A lone phenylalanine was the only aromatic side chain in a largely polar site on the target, an AraC-type arabinose-binding/dimerisation domain-containing protein from Paenibacillaceae. The binder was an antibody Fv, numbered sequentially along each chain. All structures and outcomes here were predicted by a model and may not match real binding.

Target sequence: MQTYDLNNHLESAPKHIGALMGFERTKVLQLQLRAGAFVPEHDTDADVLIIVQKGTAVFDFSGKQVELTPQTLLHMPPLEKHSVRALDEDVEMVVIRIER

Starting design: VH: EVQLQESGPSLVKPSQTLSLTCSVTGDSITSYLLSWIRKFPGNKLEYMGYISLRGRTSYHPSLKSRISITRDTSKNQYYLQLNSVTTEDTATYYCASLFGGVWGAGTTVTVSS VL: DIVLTQSPATLSVTPGDSVSLSCRASQSVEQNLHWYQQKSHESPRLLIKYASTLESGIPSRFSGSGSGTDFTLSINSVETEDFGMYFCQQLFGKQYTFGGGTKLEIK

Predicted structure:
């Protein structure tokens, strides 16, 4: 078994997307956004699970908005277009991508 | 299509509380980050605060001691309260989505004796 | 506080002219700078989000550019419906500051 530290990288950049680990069809990443930072609309060919460690994120699914907090779990099916932003506070997320 | 409409008094006396309502039709207020913005005489716009999809609030730092934004999801309305108003609070008040895609028509509030 | 300074204050043009409007931030807002139009007796309308992304339903003659502190809204071949006020807004700092506006008017 192995552990992975969820370090904050936002001192040096307004956003951080970094690989933590992977196995089989699964990739695990960090996604961190400073207040006001934004990831443009995109999709991926995988199921995506998102858990928030700290802060709040707003996802936009073609005009439909969803707010994530440390008490939420988001699932997106493959190829669902989305964008995401922080609001007035930084947000730290773990992203799990699972290929079908 | 979602629509926003402000309502409330057009005249408020100094030291009183300004209370405004934004009525939302065409969609649920829980689907939007909803803000209050005001336009002063002289065309200066000021963001005041927002209420999030889950009911969390955030306020402009200069207003934080006097402002409250609340909502009633059963009425599909959200509200502005601004305490201890002065003549400097005279403005046109707008409700709007935080990211600016939808705006109400605006309501003019004069603060005067 | 992040101050947004728009210039010029007024821009007089003939329909068909191409114009550029400036918005300068007192400190970096990265790309979190947004442009609005407000015509006489109307509410503001979002034109450009995140410095350069055209809002759905906005004519392609509108475009935005810039990053950090210097931003430009461009209108290629101004139409009569384009006259009015233009505002920039930053959503980076907590104050979500607006600029003072540029009036686009007919010459």
């Amino acid at each position: 078994m192995q552990t992975y530290d969820l370090n904050n990288h936002l001192e040096s950049a307004p956003k951080h997307i970094g690989a933590l680990m992977g196995f089989e069809r699964t990739k695990v990443l960090q996604l961190q956004l400073r207040a006001g930072a934004f990831v443009p609309e995109h999709d991926t060919d995988a199921d995506v699970l998102i858990i928030v460690q700290k802060g709040t994120a707003v996802f936009d699914f073609s005009g439909k908005q969803v707010e994530l907090t440390p008490q939420t779990l988001l699932h997106m099916p493959p190829l669902e277009k989305h964008s995401v932003r922080a609001l007035d506070e930084d947000v730290e997320m773990v992203v799990i991508r699972i290929e079908r | 299509e979602v629509q926003l409409q402000e309502s409330g008094p057009s005249l408020v006396k100094p030291s009183q509380t300004l209370s405004l309502t934004c009525s939302v039709t065409g969609d649920s207020i829980t689907s939007y980050l909803l803000s209050w913005i005001r336009k002063f005489p002289g065309n200066k716009l000021e963001y005041m605060g927002y209420i999030s999809l889950r009911g969390r609030t955030s306020y402009h730092p200069s207003l934080k001691s006097r402002i409250s934004i609340t909502r009633d999801t059963s009425k599909n309305q959200y509200y502005l309260q601004l305490n201890s108003v002065t003549t400097e609070d005279t403005a046109t008040y707008y409700c709007a989505s935080l990211f600016g895609g939808v705006w109400g028509a605006g309501t003019t509030v004069t603060v005067s004796s | 506080d992040i101050v947004l300074t728009q210039s010029p204050a007024t821009l007089s043009v003939t329909p068909g002219d191409s114009v550029s409007l400036s918005c300068r931030a007192s400190q970096s807002v990265e790309q979190n700078l947004h442009w609005y139009q407000q015509k006489s007796h109307e509410s503001p309308r979002l034109l450009i989000k995140y410095a350069s992304t055209l809002e759905s339903g906005i004519p392609s003659r509108f475009s935005g550019s810039g990053s950090g502190t210097d931003f430009t809204l461009s209108i290629n071949s101004v139409e009569t419906e384009d006259f009015g006020m233009y505002f920039c807004q930053q959503l980076f700092g907590k104050q979500y500051t607006f600029g003072g506006g540029t009036k686009l008017e007919i010459k």

Round 1 combined heavy-chain G101T with light-chain N32G, F92E and K94R. The asparagine had hydrogen-bonded to the backbone of target Gly36, while the other three made little or no contact. The set outperformed the start in silico and became the working design. In a shifted pose, light-chain Arg94 formed a salt bridge with target Asp88, light-chain Glu92 lay against target Phe38, and heavy-chain Thr101 met target Gly63. Heavy-chain Asp27 also paired with target Lys64. Better charge pairing probably helped, though no single mutation could be credited.

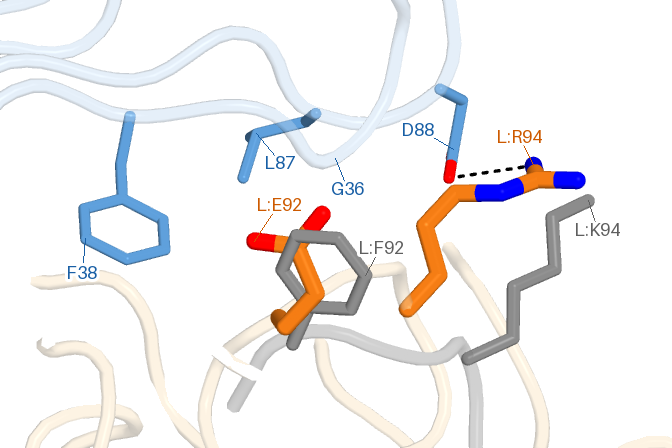
Light-chain F92E and K94R near target Gly36, Phe38, Leu87 and Asp88, with the old binder laid onto the new pose (old side chains gray, new orange, target blue). Here and below, any dashes link polar atoms that lie close in one sampled model; a bond that most other predictions lack is treated as absent in the text.

In round 2, heavy-chain Y32L replaced a tyrosine resting on target Gly63 and Lys64. It was inferior by the score. Leucine only grazed the target, and the bridge from heavy-chain Asp27 to target Lys64 disappeared, suggesting that the broad ring had helped position that lysine.

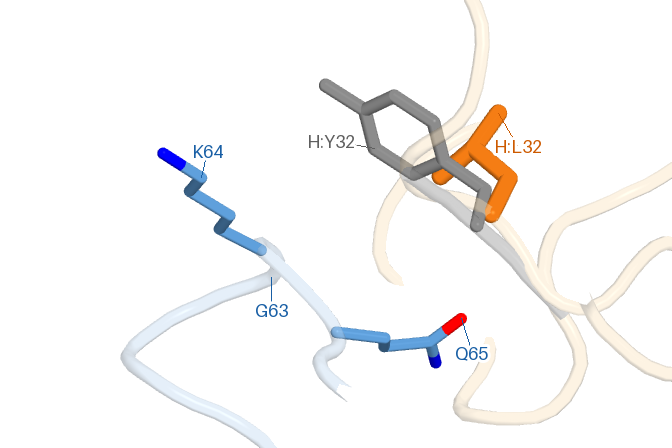
Heavy-chain Y32L beside target Gly63, Lys64 and Gln65.

Heavy-chain L33N, in round 3, changed a leucine that packed against target Val58, Gln65 and Leu87. The calculation strongly disfavored it. Asparagine kept the contact and backbone hydrogen bond with target Gln65 but lost the valine and leucine. A polar amide was probably a poor cover for this hydrophobic patch.

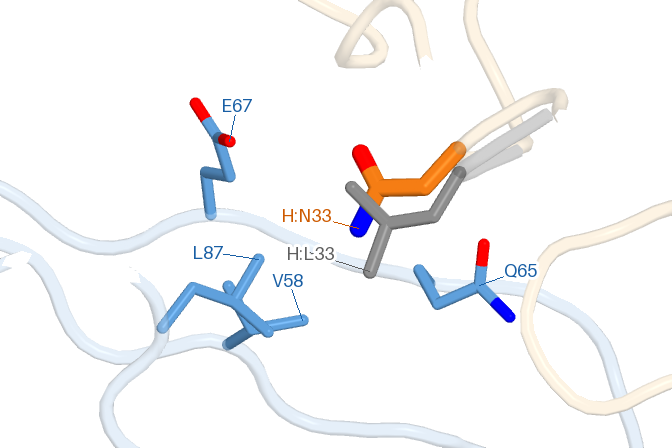
Heavy-chain L33N among target Val58, Gln65, Glu67 and Leu87.

Round 4 tried heavy-chain L33M on that patch, with light-chain L91M and Y96W. Light-chain Leu91 had a backbone hydrogen bond to target Arg85, which the tyrosine only brushed. The variant was about level by the score and was not kept. Heavy-chain Met33 preserved the leucine's contacts, as a nonpolar chain might. Light-chain Met91 and Trp96 added packing on target Arg85 and Leu87, respectively, without net benefit.

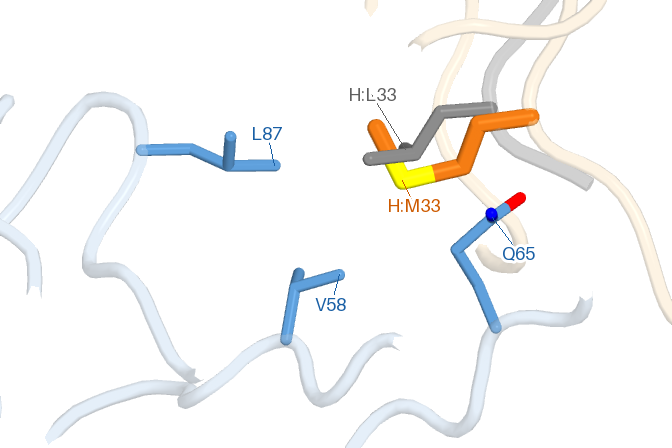
Heavy-chain L33M with target Val58, Gln65 and Leu87.

Round 5 made light-chain E30I, Y50T and G93T. The glutamate had paired with target Lys15, the tyrosine had covered target Phe38, Pro40, Glu41 and Ser83, and the glycine had bonded backbone to backbone with target Gly36. The variant underperformed badly in silico. It could not be placed reliably on the target, so its contacts were unknown. Disturbing these anchors together may have unseated the light chain.

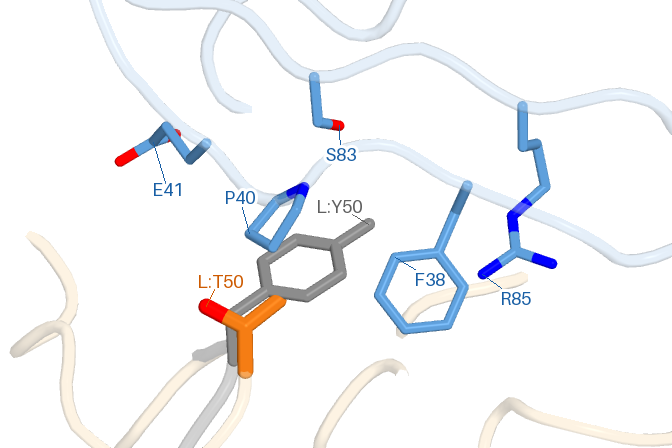
Light-chain Y50T, laid onto the earlier design's pose, near target Phe38, Pro40, Glu41, Ser83 and Arg85.

Heavy-chain S52D and R56I joined light-chain T53Y and L91Y in round 6. The old residues made only glancing contacts, apart from the leucine's backbone bond to target Arg85. The combination was predicted to diminish binding. That bond survived, but heavy-chain Asp52 now pressed against target Glu67. Repulsion between the carboxylates was a plausible cause, though it was not isolated.

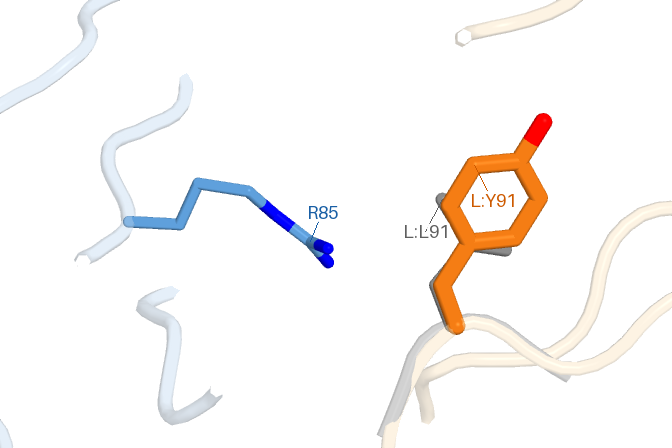
Light-chain L91Y next to target Arg85.

Round 7 brought heavy-chain L33F, R54G and R56K with light-chain Y96I. The leucine had covered the hydrophobic patch and heavy-chain Arg54 had formed a salt bridge with target Glu67, while the others touched lightly. The calculation disfavored the set. Phenylalanine still covered the patch, but glycine offered target Glu67 only a backbone hydrogen bond, and light-chain Gly93 lost its bond to target Gly36. Either loss could have contributed.

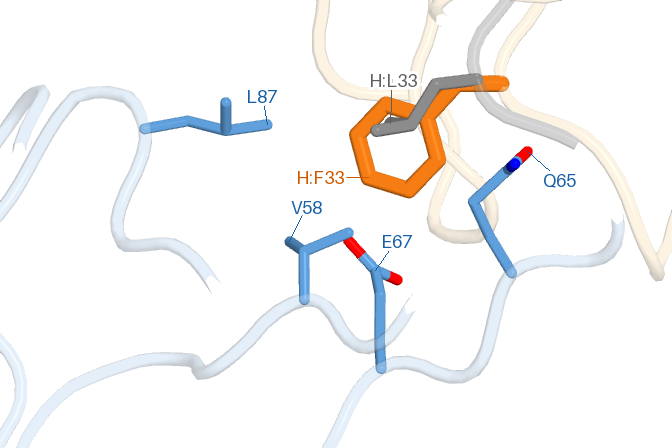
Heavy-chain L33F among target Val58, Gln65, Glu67 and Leu87.

In round 8, heavy-chain L34W altered a residue with no stable target contact. It underperformed in silico. Tryptophan made none either, but heavy-chain Leu33 lost target Leu87 and heavy-chain Phe99 lost target Gln65. The added bulk may have displaced nearby loops.

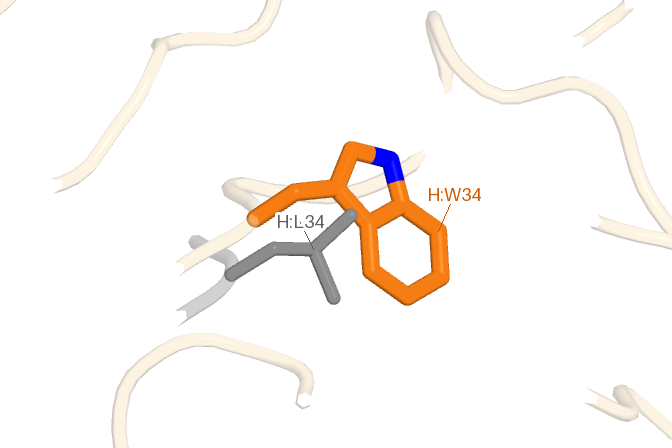
Heavy-chain L34W, with no target residue near enough to draw.

Round 9 tested heavy-chain L53P, where leucine lay along target Gln65, Val66 and Glu67. The mutation was predicted to boost binding and entered the working design. Proline kept contact with target Gln65 and Glu67, and heavy-chain Arg54 traded its salt bridge to that glutamate for a backbone hydrogen bond. Proline's restricted backbone may have set the loop in a shape suited to the target strand.

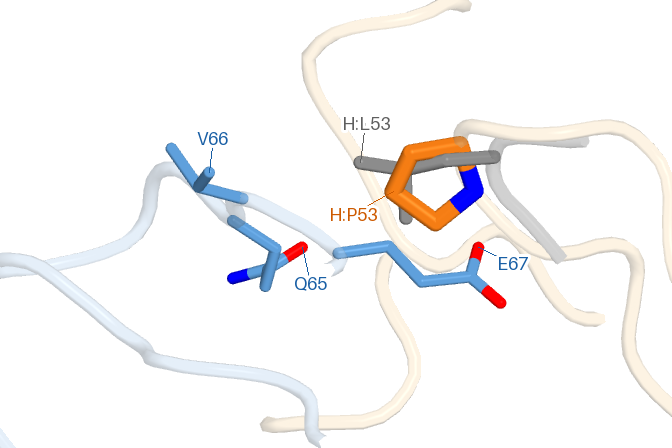
Heavy-chain L53P along target Gln65, Val66 and Glu67.

Heavy-chain Y50F, in round 10, removed the hydroxyl from a ring lying on target Leu87. Predicted binding was essentially unchanged, and tyrosine stayed. Phenylalanine packed on the same leucine, so the ring seemed sufficient in this setting.

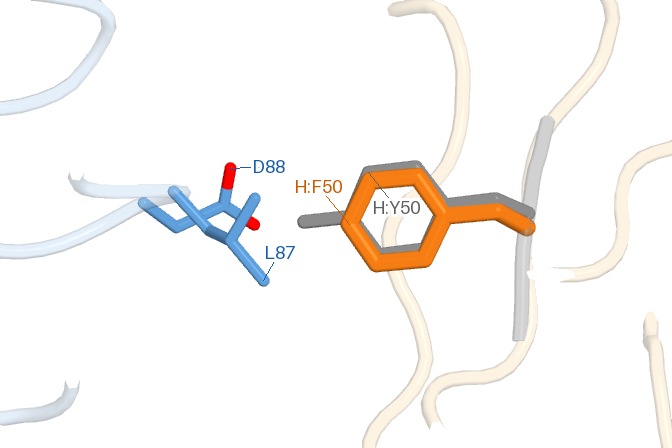
Heavy-chain Y50F near target Leu87 and Asp88.

Round 11 repeated heavy-chain Y50F alongside heavy-chain D27I and P53G. The aspartate had paired with target Lys64, and the proline had rested on target Gln65 and Glu67. The result was far inferior by the score. The salt bridge and proline packing vanished, as did the backbone bond from heavy-chain Ser31 to target Gln65, though glycine made a backbone bond to target Glu67. Since Y50F alone had been neutral, the lost charge, a looser loop or both were likelier causes.

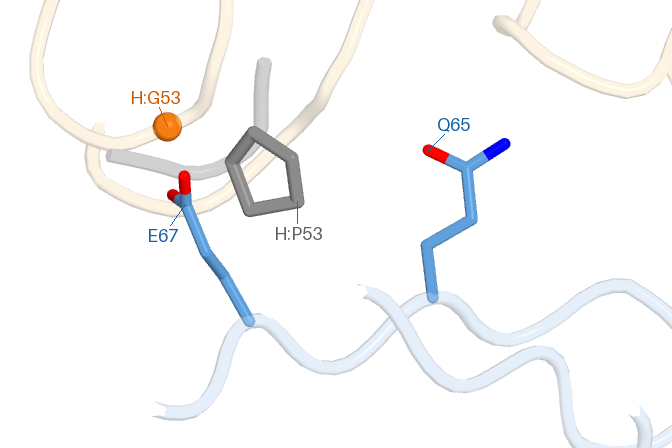
Heavy-chain P53G beside target Gln65 and Glu67.

Round 12 combined heavy-chain T57I with light-chain K49S, T53D and G93A. Both threonines had skimmed the target, the framework lysine had paired with target Glu41, and the glycine had bonded to the backbone of target Gly36. This variant was disfavored by the calculation. None of the new residues held a steady contact. Losing the salt bridge and backbone bond probably outweighed hydrogen bonds gained elsewhere.

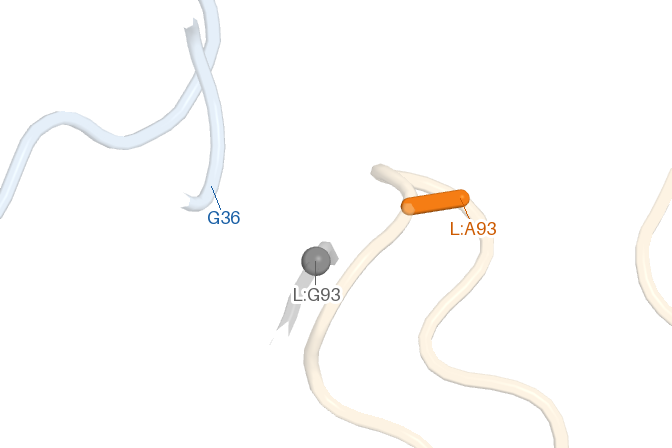
Light-chain G93A next to target Gly36.

Heavy-chain S31N and S58G came with light-chain Q95I in round 13. The first serine had bonded backbone to backbone with target Gln65, the second had hydrogen-bonded to target Asp88, and the glutamine had no stable contact. Superior by the score, the variant became the working design. Asparagine kept the backbone bond, and isoleucine stayed clear of the target. Glycine largely released target Asp88, which heavy-chain Tyr50 now packed against and hydrogen-bonded, while light-chain Tyr96 settled on target Arg85. The gain may have come through these tyrosines, but the responsible mutation was unclear.

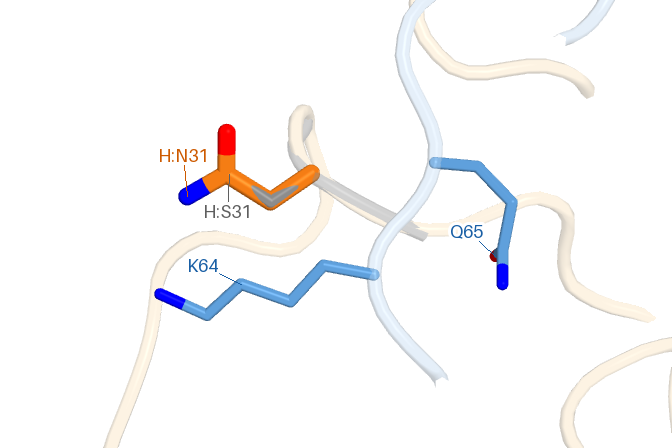
Heavy-chain S31N by target Lys64 and Gln65.

In round 14, light-chain Y96S replaced the ring now lying on target Arg85. It was predicted to diminish binding. Serine made no lasting contact, and heavy-chain Tyr50 let go of target Asp88. The small side chain probably left a gap where the ring had supported the interface.

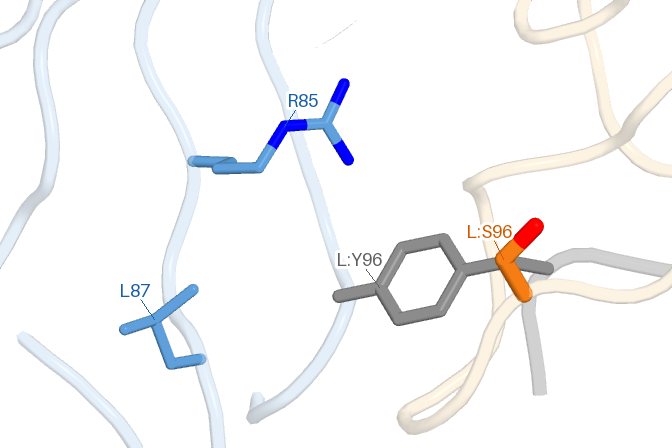
Light-chain Y96S near target Arg85 and Leu87.

Round 15 made heavy-chain L33Y, R54S, T57A and F99L. The leucine had covered the hydrophobic patch, the arginine had held target Glu67 and Thr69, the threonine had grazed target Asp88, and the phenylalanine had spanned target Asp60, Gln65 and Arg85. The set underperformed by a wide margin in silico. Tyrosine kept the patch and added a hydrogen bond to target Glu67, but serine scarcely reached that glutamate, and heavy-chain Leu99 retained only target Asp60. The lost packing plausibly outweighed the new bond.

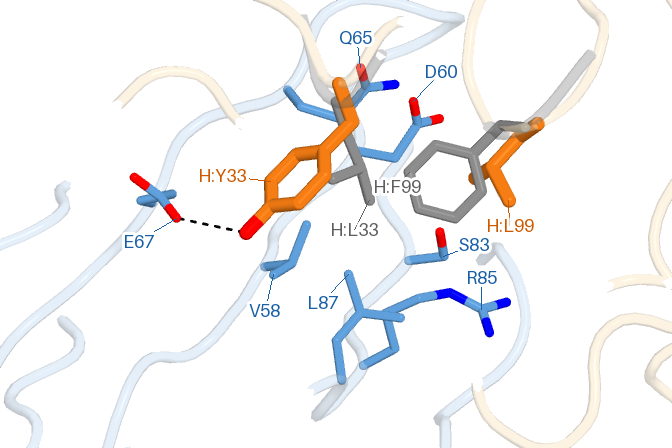
Heavy-chain L33Y and F99L with target Val58, Asp60, Gln65, Glu67, Ser83, Arg85 and Leu87.

Light-chain Y96Q, in round 16, again changed the tyrosine on target Arg85. The calculation disfavored it. Glutamine only brushed the arginine, and light-chain Arg94 lost its packing on target Asp88. Taken with the serine result, this suggested that a flat aromatic face suited the target arginine better than a polar group alone.

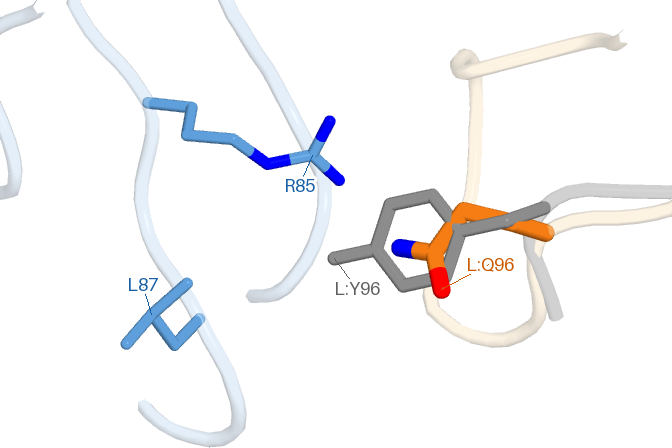
Light-chain Y96Q beside target Arg85 and Leu87.

Round 17 tested light-chain Y50I, where tyrosine covered target Phe38, Pro40, Glu41 and Ser83 and hydrogen-bonded to the serine. It was predicted to diminish binding sharply. Isoleucine kept only target Phe38 and Pro40, and the bridge from light-chain Lys49 to target Glu41 broke. Hydrophobicity alone apparently could not replace the ring's reach and hydroxyl, consistent with the threonine variant in round 5.

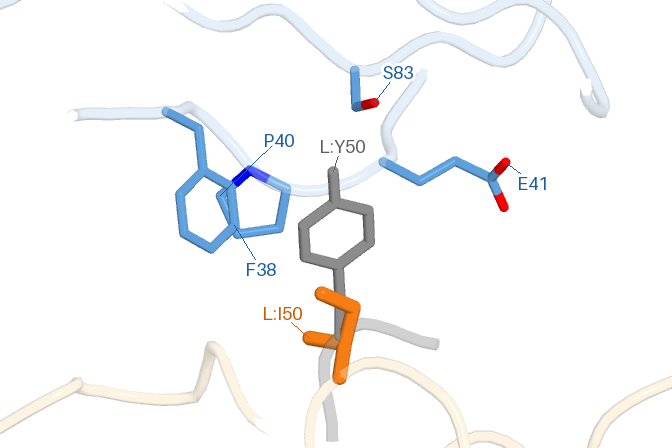
Light-chain Y50I among target Phe38, Pro40, Glu41 and Ser83.

Round 18 joined heavy-chain N31S, L33M and R56Q to light-chain T53R. The asparagine and leucine had held target Gln65, the arginine by now bridged target Glu67 and Glu89, and the threonine had grazed target Glu41. The variant was inferior by the score. Serine and methionine preserved their predecessors' contacts, but glutamine lost the salt bridges. Light-chain Arg53 paired with target Glu41 while nearing the like charge of target Lys81. Poorer electrostatics overall seemed the likeliest explanation.

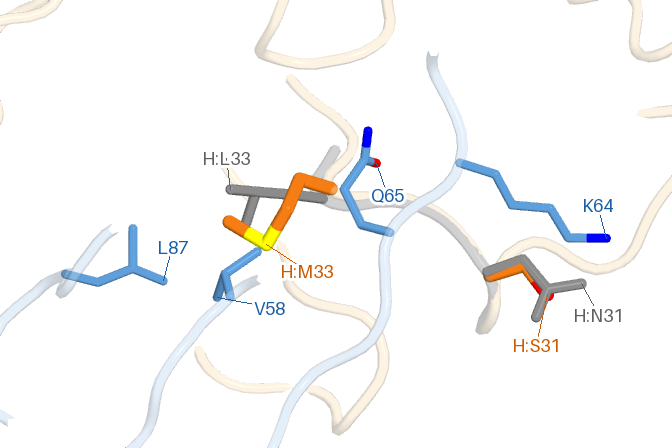
Heavy-chain L33M and N31S near target Val58, Lys64, Gln65 and Leu87.

The working design from round 13 was the overall best, far superior to the start by the score and with a confidently predicted interface. It carried heavy-chain S31N, L53P, S58G and G101T, and light-chain N32G, F92E, K94R and Q95I.

Final design: VH: EVQLQESGPSLVKPSQTLSLTCSVTGDSITNYLLSWIRKFPGNKLEYMGYISPRGRTGYHPSLKSRISITRDTSKNQYYLQLNSVTTEDTATYYCASLFGTVWGAGTTVTVSS VL: DIVLTQSPATLSVTPGDSVSLSCRASQSVEQGLHWYQQKSHESPRLLIKYASTLESGIPSRFSGSGSGTDFTLSINSVETEDFGMYFCQQLEGRIYTFGGGTKLEIK

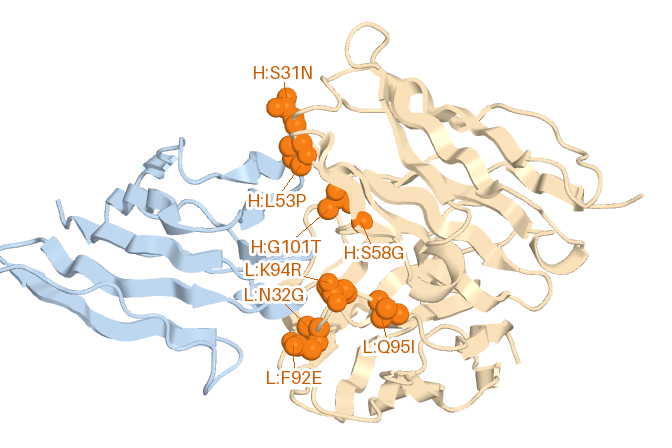
The whole final complex, with the target pale blue, the binder pale orange and side chains that differ from the start as orange spheres.

The predictions favored a nonpolar side chain like heavy-chain Leu33 over target Val58 and Leu87, with a rigid heavy-chain Pro53 against target Gln65 and Glu67. Single mutations also supported aromatic rings at light-chain Tyr50 across target Phe38 and Ser83, light-chain Tyr96 on target Arg85, and heavy-chain Tyr32 on target Lys64. Heavy-chain position 50 accepted either tyrosine or phenylalanine when tested alone.

On the less direct evidence of combined mutations, the predictions favored the ring of heavy-chain Phe99, glycine at light-chain position 93 for backbone pairing with target Gly36, and complementary charges around the rim. Heavy-chain Asp27 and light-chain Glu30 faced target Lys64 and Lys15, light-chain Lys49 and Arg94 faced target Glu41 and Asp88, and heavy-chain Arg54 and Arg56 covered the acidic area around target Glu67. The changes to avoid, by the calculation, were a polar amide on the hydrophobic patch, non-aromatic replacements for the rings, extra bulk at heavy-chain position 34 and, probably, broken salt bridges or an acid beside target Glu67.